The surface this binder covers is built from short strands, the loops beside them and the edges of helices. It is chemically mixed, with tryptophan rings lying near polar and charged side chains. It belongs to a DUF4031 domain-containing protein from Pseudomonadota.

The target sequence, which may be a single domain of that protein, is: MAVYVDAAIWKWVGHRWCHLLADDTDELHRFAAQLGIKRSSYQGPPKTSAPHYDITGFERDRAVRLGAIECSREEIVAVFRRVRVPRGKMRR

The binder is a nanobody, and it starts as: QLQLVESGGGLVQAGGSMRLSCAASGSVDNYPLGWHRQAPGKQRELVAGIYRDGLFYDDSVKGRFTISRDNTKNTVYLQMNSLKVEDTAVYYCARAENVGGPLKYWGQGTQVTVSS

This is the structural model for those sequences.
Amino acid sequence: MAVYVDAAIWKWVGHRWCHLLADDTDELHRFAAQLGIKRSSYQGPPKTSAPHYDITGFERDRAVRLGAIECSREEIVAVFRRVRVPRGKMRR
Amino acid sequence: QLQLVESGGGLVQAGGSMRLSCAASGSVDNYPLGWHRQAPGKQRELVAGIYRDGLFYDDSVKGRFTISRDNTKNTVYLQMNSLKVEDTAVYYCARAENVGGPLKYWGQGTQVTVSS
Repeated sequence: MAVYVDAAIWKWVGHRWCHLLADDTDELHRFAAQLGIKRSSYQGPPKTSAPHYDITGFERDRAVRLGAIECSREEIVAVFRRVRVPRGKMRR
Repeated sequence: QLQLVESGGGLVQAGGSMRLSCAASGSVDNYPLGWHRQAPGKQRELVAGIYRDGLFYDDSVKGRFTISRDNTKNTVYLQMNSLKVEDTAVYYCARAENVGGPLKYWGQGTQVTVSS
């Protein structure tokens, strides 16, 4: 099981946000559920090309305690590229 | 293209109430959305925002305005109570594709005029 987070640097609506990704989409959903994040918050194809959740800095700290791997910008970009579904192959 | 259309603006007396609607041509669930306003001679400012369980209100409207959404109707609302003359502005609905991204989609705006 590998689950990844980047730095919580994205400011919106009074929170700092980051991304939660995983190599396997089922693992992503199970991990998000452990964080208390609703499945309805899932960001994935065809809406977005890379399966992920947007999480707050508080949720990020919990994720790290639960075993999520902290990624640099370069590392998280590599994860995004590895898990994304190319737009030309998604039904729109 | 995602389209956003604001409605519900108009003339209202100070102390009155008004509800603005932002109808989207696509989903409003799981997208950062906000209401912005631009008063004459002023820069456009974020008034209220919504994303997941997170809500934001500018201090000038806190306690008077409520943002909400109806995902089944793809609509975002701004309930405005206890309106003041200084709330007079064009109100815009805006959406980003993701948190941290730019507010890419904007409606054309709806005028709110509060008379004393």

None of these nanobodies has been made or assayed, so every structure and every effect on binding is a prediction. Residues are numbered sequentially along each chain, not by an antibody scheme. Each round makes one swap in the parent, meaning the best design so far. The first parent is the starting design, which cannot be placed on the target with confidence.

What happens with N30L, which puts leucine in place of an asparagine in the binder's CDR1 loop? The swap is predicted to impair binding, and the parent stays. Leucine is similar in size, but its side chain cannot form the hydrogen bonds that an amide can. That may be the cost, although neither design has a reliable pose, so no contact explains the result.

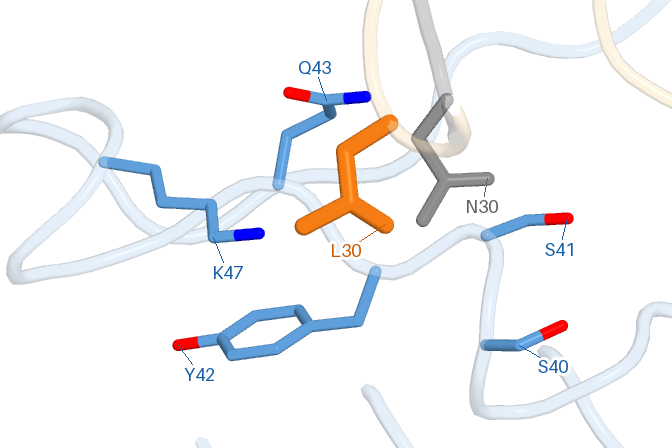
N30L, with the old side chain in gray, the new one in orange, and target residues S40, S41, Y42, Q43 and K47 in blue. Here and below, any dashes link polar atoms that lie close in one sampled model; the discussion ignores those that don't recur across predictions.

Does it matter if a phenylalanine in the binder's CDR2 becomes methionine, F56M? Predicted binding is essentially unchanged, so F56 remains. A rigid ring gives way to a flexible chain, and both are hydrophobic. With the placement uncertain before and after, we can say only that this parent tolerates the exchange.

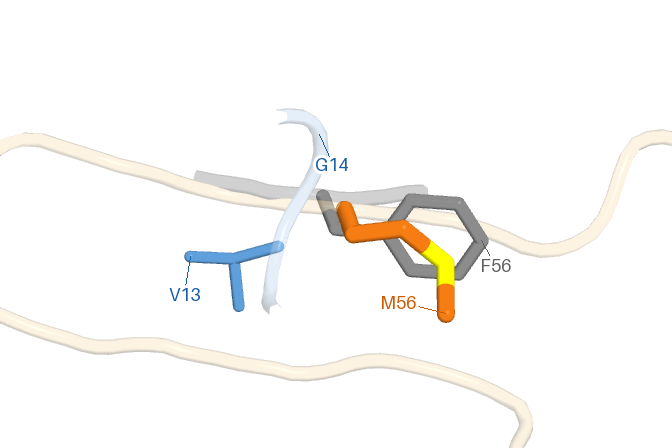
F56M beside target residues V13 and G14.

What about shortening the binder's CDR2 isoleucine to alanine, I50A? This is predicted to improve binding, and the variant becomes the parent. The nanobody now takes a well-defined position, in which the backbone of A50 forms a hydrogen bond to target W12. Isoleucine has the same backbone groups, so a reasonable inference is that its branched side chain gets in the way, while alanine lets the loop settle against the target.

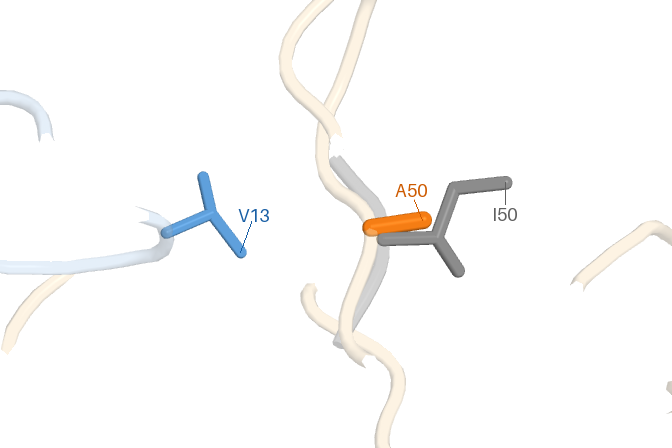
I50A next to target residue V13.

How does a similar shortening fare in the binder's CDR1, with L33A? It is predicted to impair binding severely, and leucine is kept. In the parent, L33 only grazes target W12, yet without it the model no longer settles on a pose. So light a contact does not explain so large a loss. Perhaps leucine supports the shape of the binder's own loops.

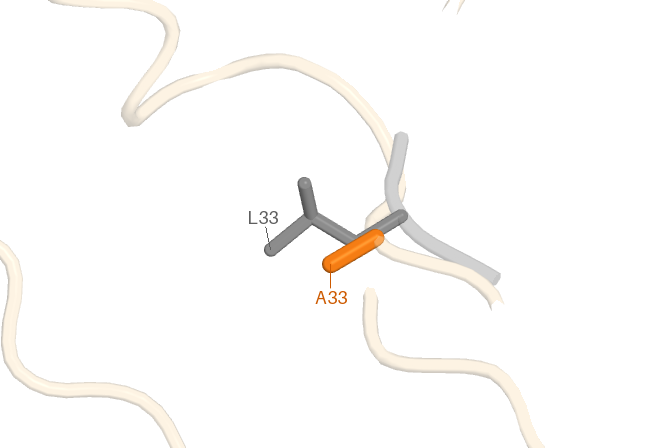
L33A laid onto the parent's pose, with no target residue near enough to be drawn.

Suppose a tyrosine in the binder's CDR1 becomes glutamate, Y31E: what follows? Binding is predicted to be greatly impaired, and the swap is dropped. Y31 rests against target K47, whereas the variant has no dependable placement. Glutamate might seem a natural partner for lysine, but lysine also has a long hydrocarbon stem on which a ring can lie. That packing appears to be worth more here than an opposite charge.

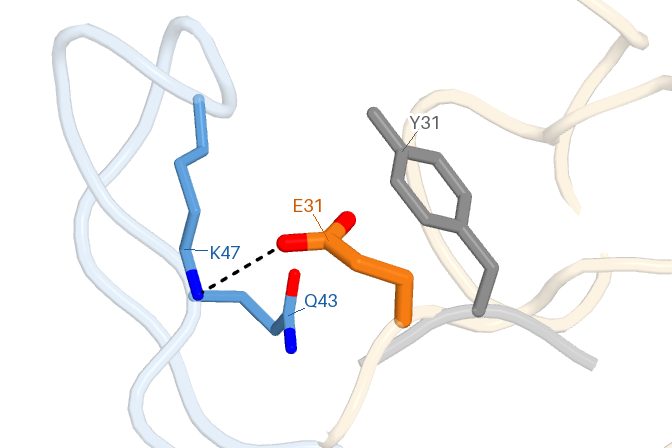
Y31E with target residues Q43 and K47.

What does valine do at binder position 56, in F56V? The swap is predicted to impair binding, so the parent stands. Phenylalanine lies against target V13, while valine meets target G14 and H15 instead. Elsewhere, L103 in the binder's CDR3 loses its packing against target W12. The short, branched side chain may seat the nanobody a little differently, which would let a local change cost a contact in another loop.

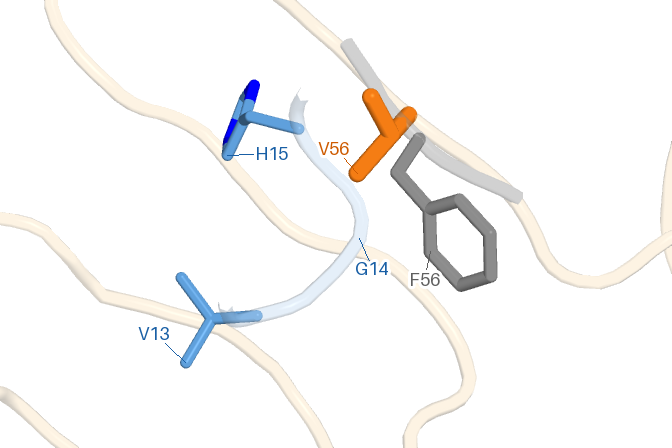
F56V, with the parent laid onto the new pose, near target residues V13, G14 and H15.

And if the binder's CDR1 aspartate becomes tyrosine, D29Y? The prediction is impaired binding, and aspartate stays. D29 makes only glancing contact with target K47, and the tyrosine variant cannot be positioned reliably. Losing a negative charge near lysine could matter, as could fitting in a bulky ring, but the contacts do not decide between them.

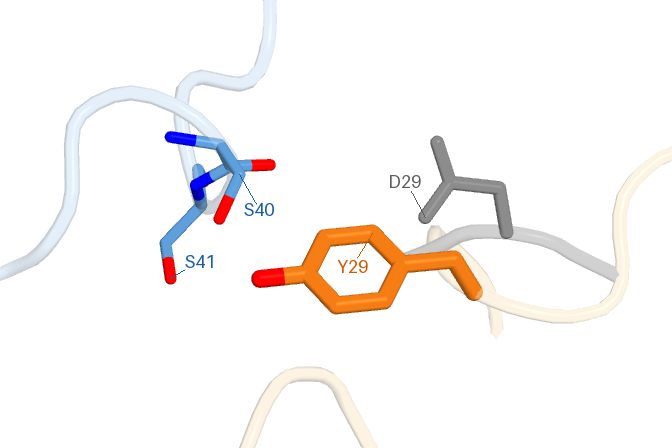
D29Y laid onto the parent's pose, beside target residues S40 and S41.

What comes of R52G, which turns an arginine in the binder's CDR2 into glycine? It is predicted to impair binding sharply and is not kept. R52 packs against target W17 and S41, donates a hydrogen bond to the backbone of target D54, and forms a salt bridge with target E59. Glycine has no side chain to do any of this, and the pose becomes uncertain. Arginine seems to suit the site by combining a long stem for packing with a charged, hydrogen-bonding tip.

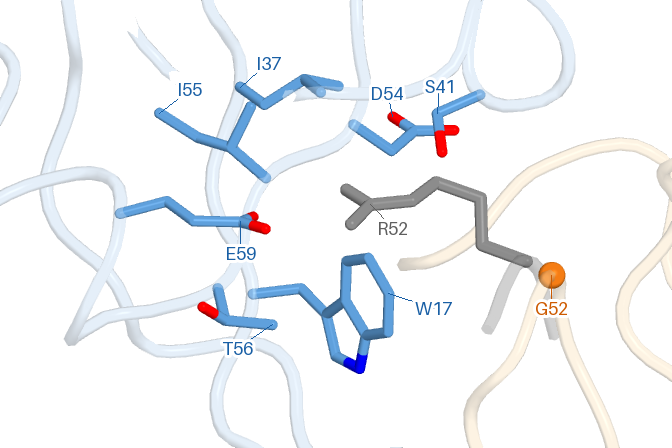
R52G among target residues W17, I37, S41, D54, I55, T56 and E59.

How does the binder respond when its CDR1 proline becomes alanine, P32A? This swap is predicted to impair binding by a wide margin, so proline remains. P32 sits against target W12, and the alanine variant finds no convincing position. Proline rings often pack well on aromatic faces, and they also restrict the backbone. Either property could be what alanine fails to replace.

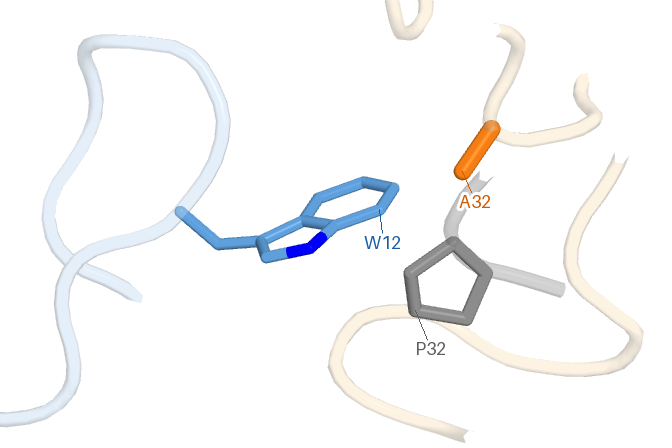
P32A beside target residue W12.

What if lysine replaces the tyrosine in the binder's CDR2, Y51K? A large impairment of binding is predicted, and the parent is unchanged. Y51 nestles against target W12, W17 and D54 while hydrogen bonding to target Q43 and D54. With lysine, no trustworthy pose emerges. Its amine could in principle pair with the aspartate, but a thin, flexible chain is probably a poor substitute for a ring among tryptophans.

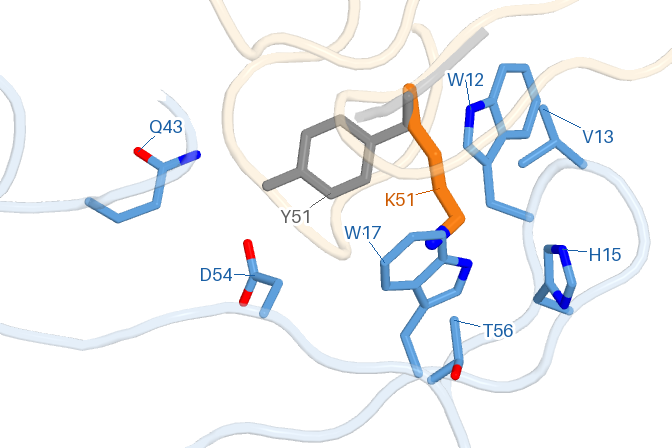
Y51K laid onto the parent's pose, with target residues including W12, W17, Q43 and D54.

Where does glutamine at binder position 56, F56Q, leave the design? It is predicted to improve binding greatly, and it joins I50A in the new parent. Glutamine keeps the packing against target V13 that phenylalanine provides and adds a hydrogen bond to the backbone of target G14. Reach combined with a polar tip is the likely advantage. Valine has neither, and methionine, neutral in the earlier parent, has the reach without the amide.

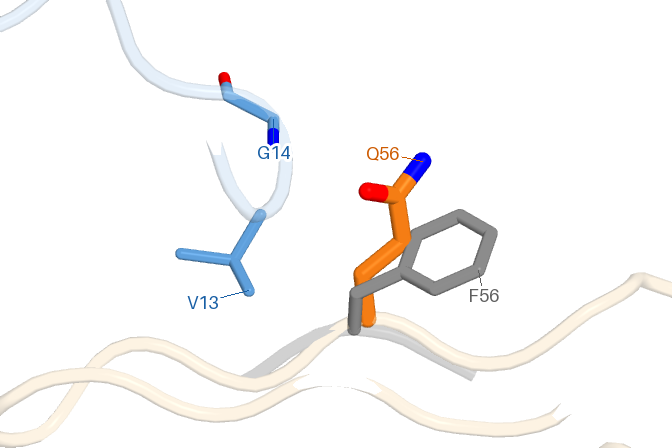
F56Q next to target residues V13 and G14.

What is the effect of histidine at binder position 51, Y51H? The swap is predicted to impair binding, and tyrosine stays. Histidine still packs against target W17 and D54 and hydrogen bonds to D54, but it gives up the contacts with target W12 and Q43. Other loops adjust as well. Binder N30 loses its backbone hydrogen bond to target K47 and gains packing against Q43, while binder V99 exchanges target W12 for W10. The smaller ring appears to do only part of tyrosine's job.

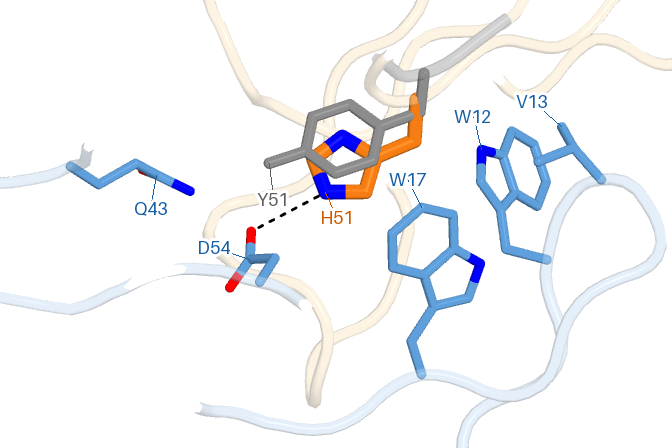
Y51H among target residues W12, V13, W17, Q43 and D54.

How does an aromatic ring fare at binder position 52, with R52F? It is predicted to impair binding heavily, so arginine is retained. Phenylalanine offers plenty of surface for packing, but it can reproduce neither the salt bridge to target E59 nor the hydrogen bond to the backbone of target D54. The variant has no settled pose. Taken with the glycine round, this suggests that bulk alone does not satisfy the site.

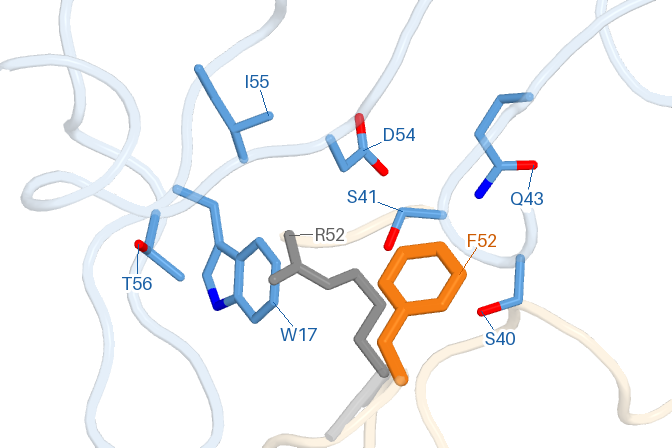
R52F with target residues including W17, S41, Q43 and D54.

What difference does one hydroxyl group make, in the binder swap Y51F? Removing it is predicted to impair binding strongly, and the swap is set aside. The ring survives, but its side chain can no longer hydrogen bond to target Q43 or D54, and the placement becomes unreliable. Histidine, which keeps a bond to D54, costs less. The position therefore seems to need a ring that also carries a polar group.

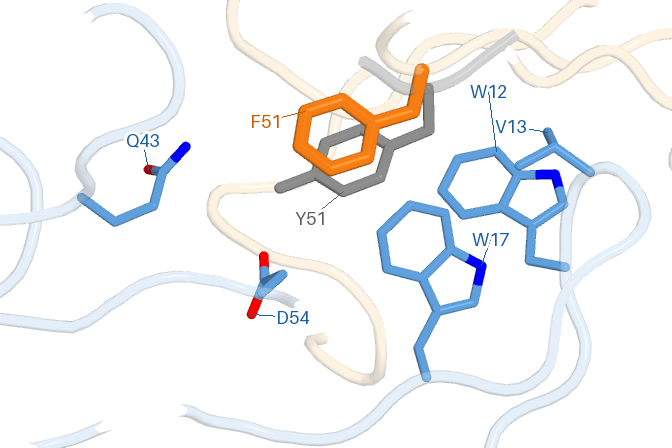
Y51F surrounded by target residues W12, V13, W17, Q43 and D54.

What happens when a glycine in the binder's CDR2 becomes leucine, G54L? Binding is predicted to improve, and the swap is carried forward with I50A and F56Q. Glycine merely brushes target V13, whereas leucine lies against target H15 and W17. Binder R52 also gains packing against target I37. Replacing a loop glycine can strain the backbone, but here there seems to be room for a hydrophobic side chain to cover the target's rings.

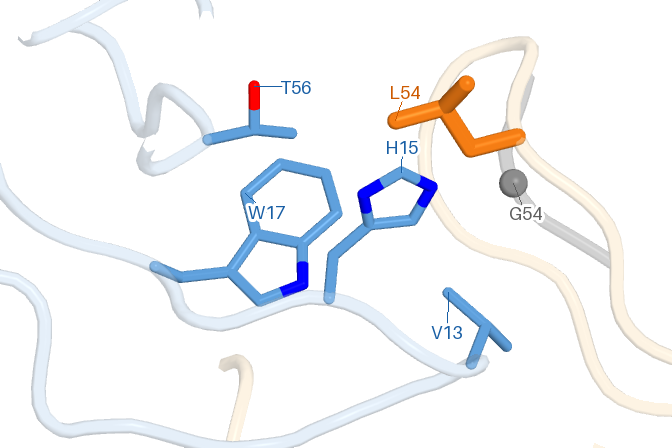
G54L beside target residues V13, H15, W17 and T56.

What does arginine bring to binder position 51, in Y51R? It is predicted to impair binding severely, leaving the parent in place. Like tyrosine, arginine packs against target W12, W17 and D54, and it even forms a salt bridge with D54. However, tyrosine's hydrogen bond to target Q43 is gone, and binder N30 loses hydrogen bonds with target Y42, Q43 and K47. The new charge pair apparently cannot make up for the disturbed network around it.

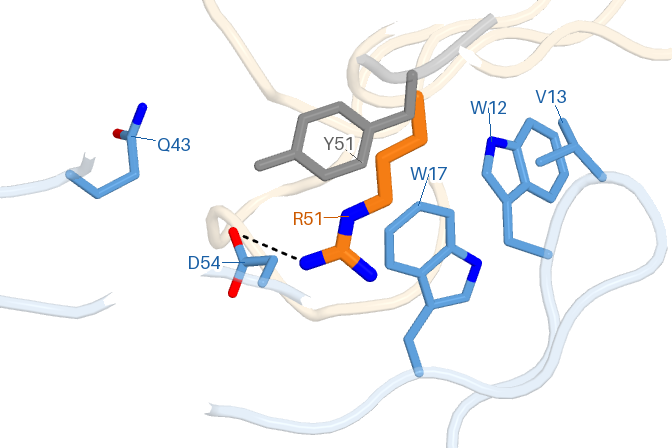
Y51R among target residues W12, V13, W17, Q43 and D54.

How does R52G play out in a parent that now carries Q56 and L54? Once again it is predicted to impair binding greatly, and arginine stays. Glycine makes no lasting contact with the target, giving up the packing against W17, I37 and S41 and the bonds to D54 and E59. Binder N30 also loses its hydrogen bonds to the backbone of target S41 and Y42. Binder D53 picks up a salt bridge with target K38, but neither that nor the earlier gains appear to compensate.

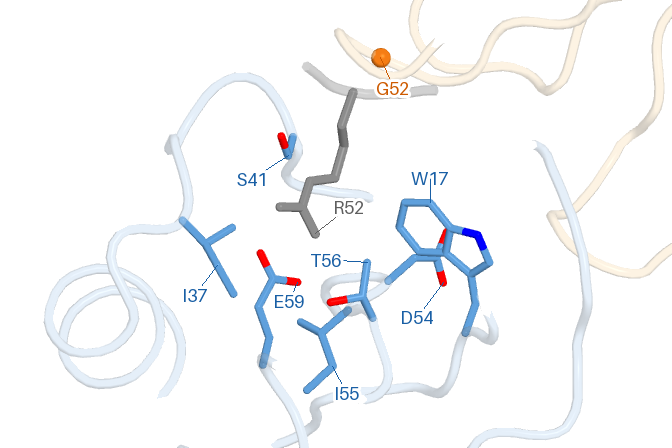
R52G with target residues including W17, I37, S41, D54 and E59.

The best design overall carries I50A, G54L and F56Q. Together they are predicted to improve binding greatly over the start, and the interface is modelled with confidence.

Its sequence is: QLQLVESGGGLVQAGGSMRLSCAASGSVDNYPLGWHRQAPGKQRELVAGAYRDLLQYDDSVKGRFTISRDNTKNTVYLQMNSLKVEDTAVYYCARAENVGGPLKYWGQGTQVTVSS

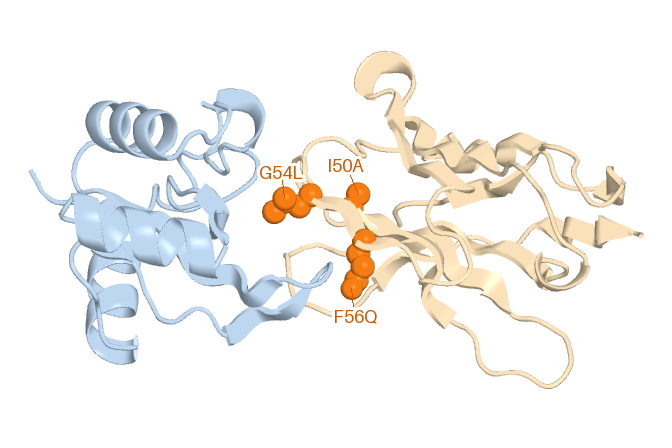
The whole final complex, with the target in pale blue, the binder in pale orange and the side chains that differ from the start as orange spheres.

What, then, does this target want from a binder? The predictions favor covering its W12 and W17 while satisfying the polar groups around them. In the binder's CDR2, that means tyrosine at 51, for both its ring and its hydroxyl, and arginine at 52, to reach target E59 and the backbone of target D54. Around this pair they favor a small alanine at 50, a hydrophobic leucine at 54 and glutamine at 56. Q56 still packs against target V13 in the final model, although its hydrogen bond to G14 is not evident there.

In the binder's CDR1, the predictions favor N30 for hydrogen bonds to target S41, Y42, Q43 and K47, Y31 against target K47, and P32 against target W12. D29 and L33 are worth keeping despite their faint contacts. Binder L46 in the framework, and V99 and L103 in CDR3, also cover target W12, though no round tests them.

The predictions argue against removing the arginine at binder position 52, removing the hydroxyl at 51 or putting valine at 56. They also argue against trading the binder's Y31 or Y51 for a charged residue simply because the target has an opposite charge nearby.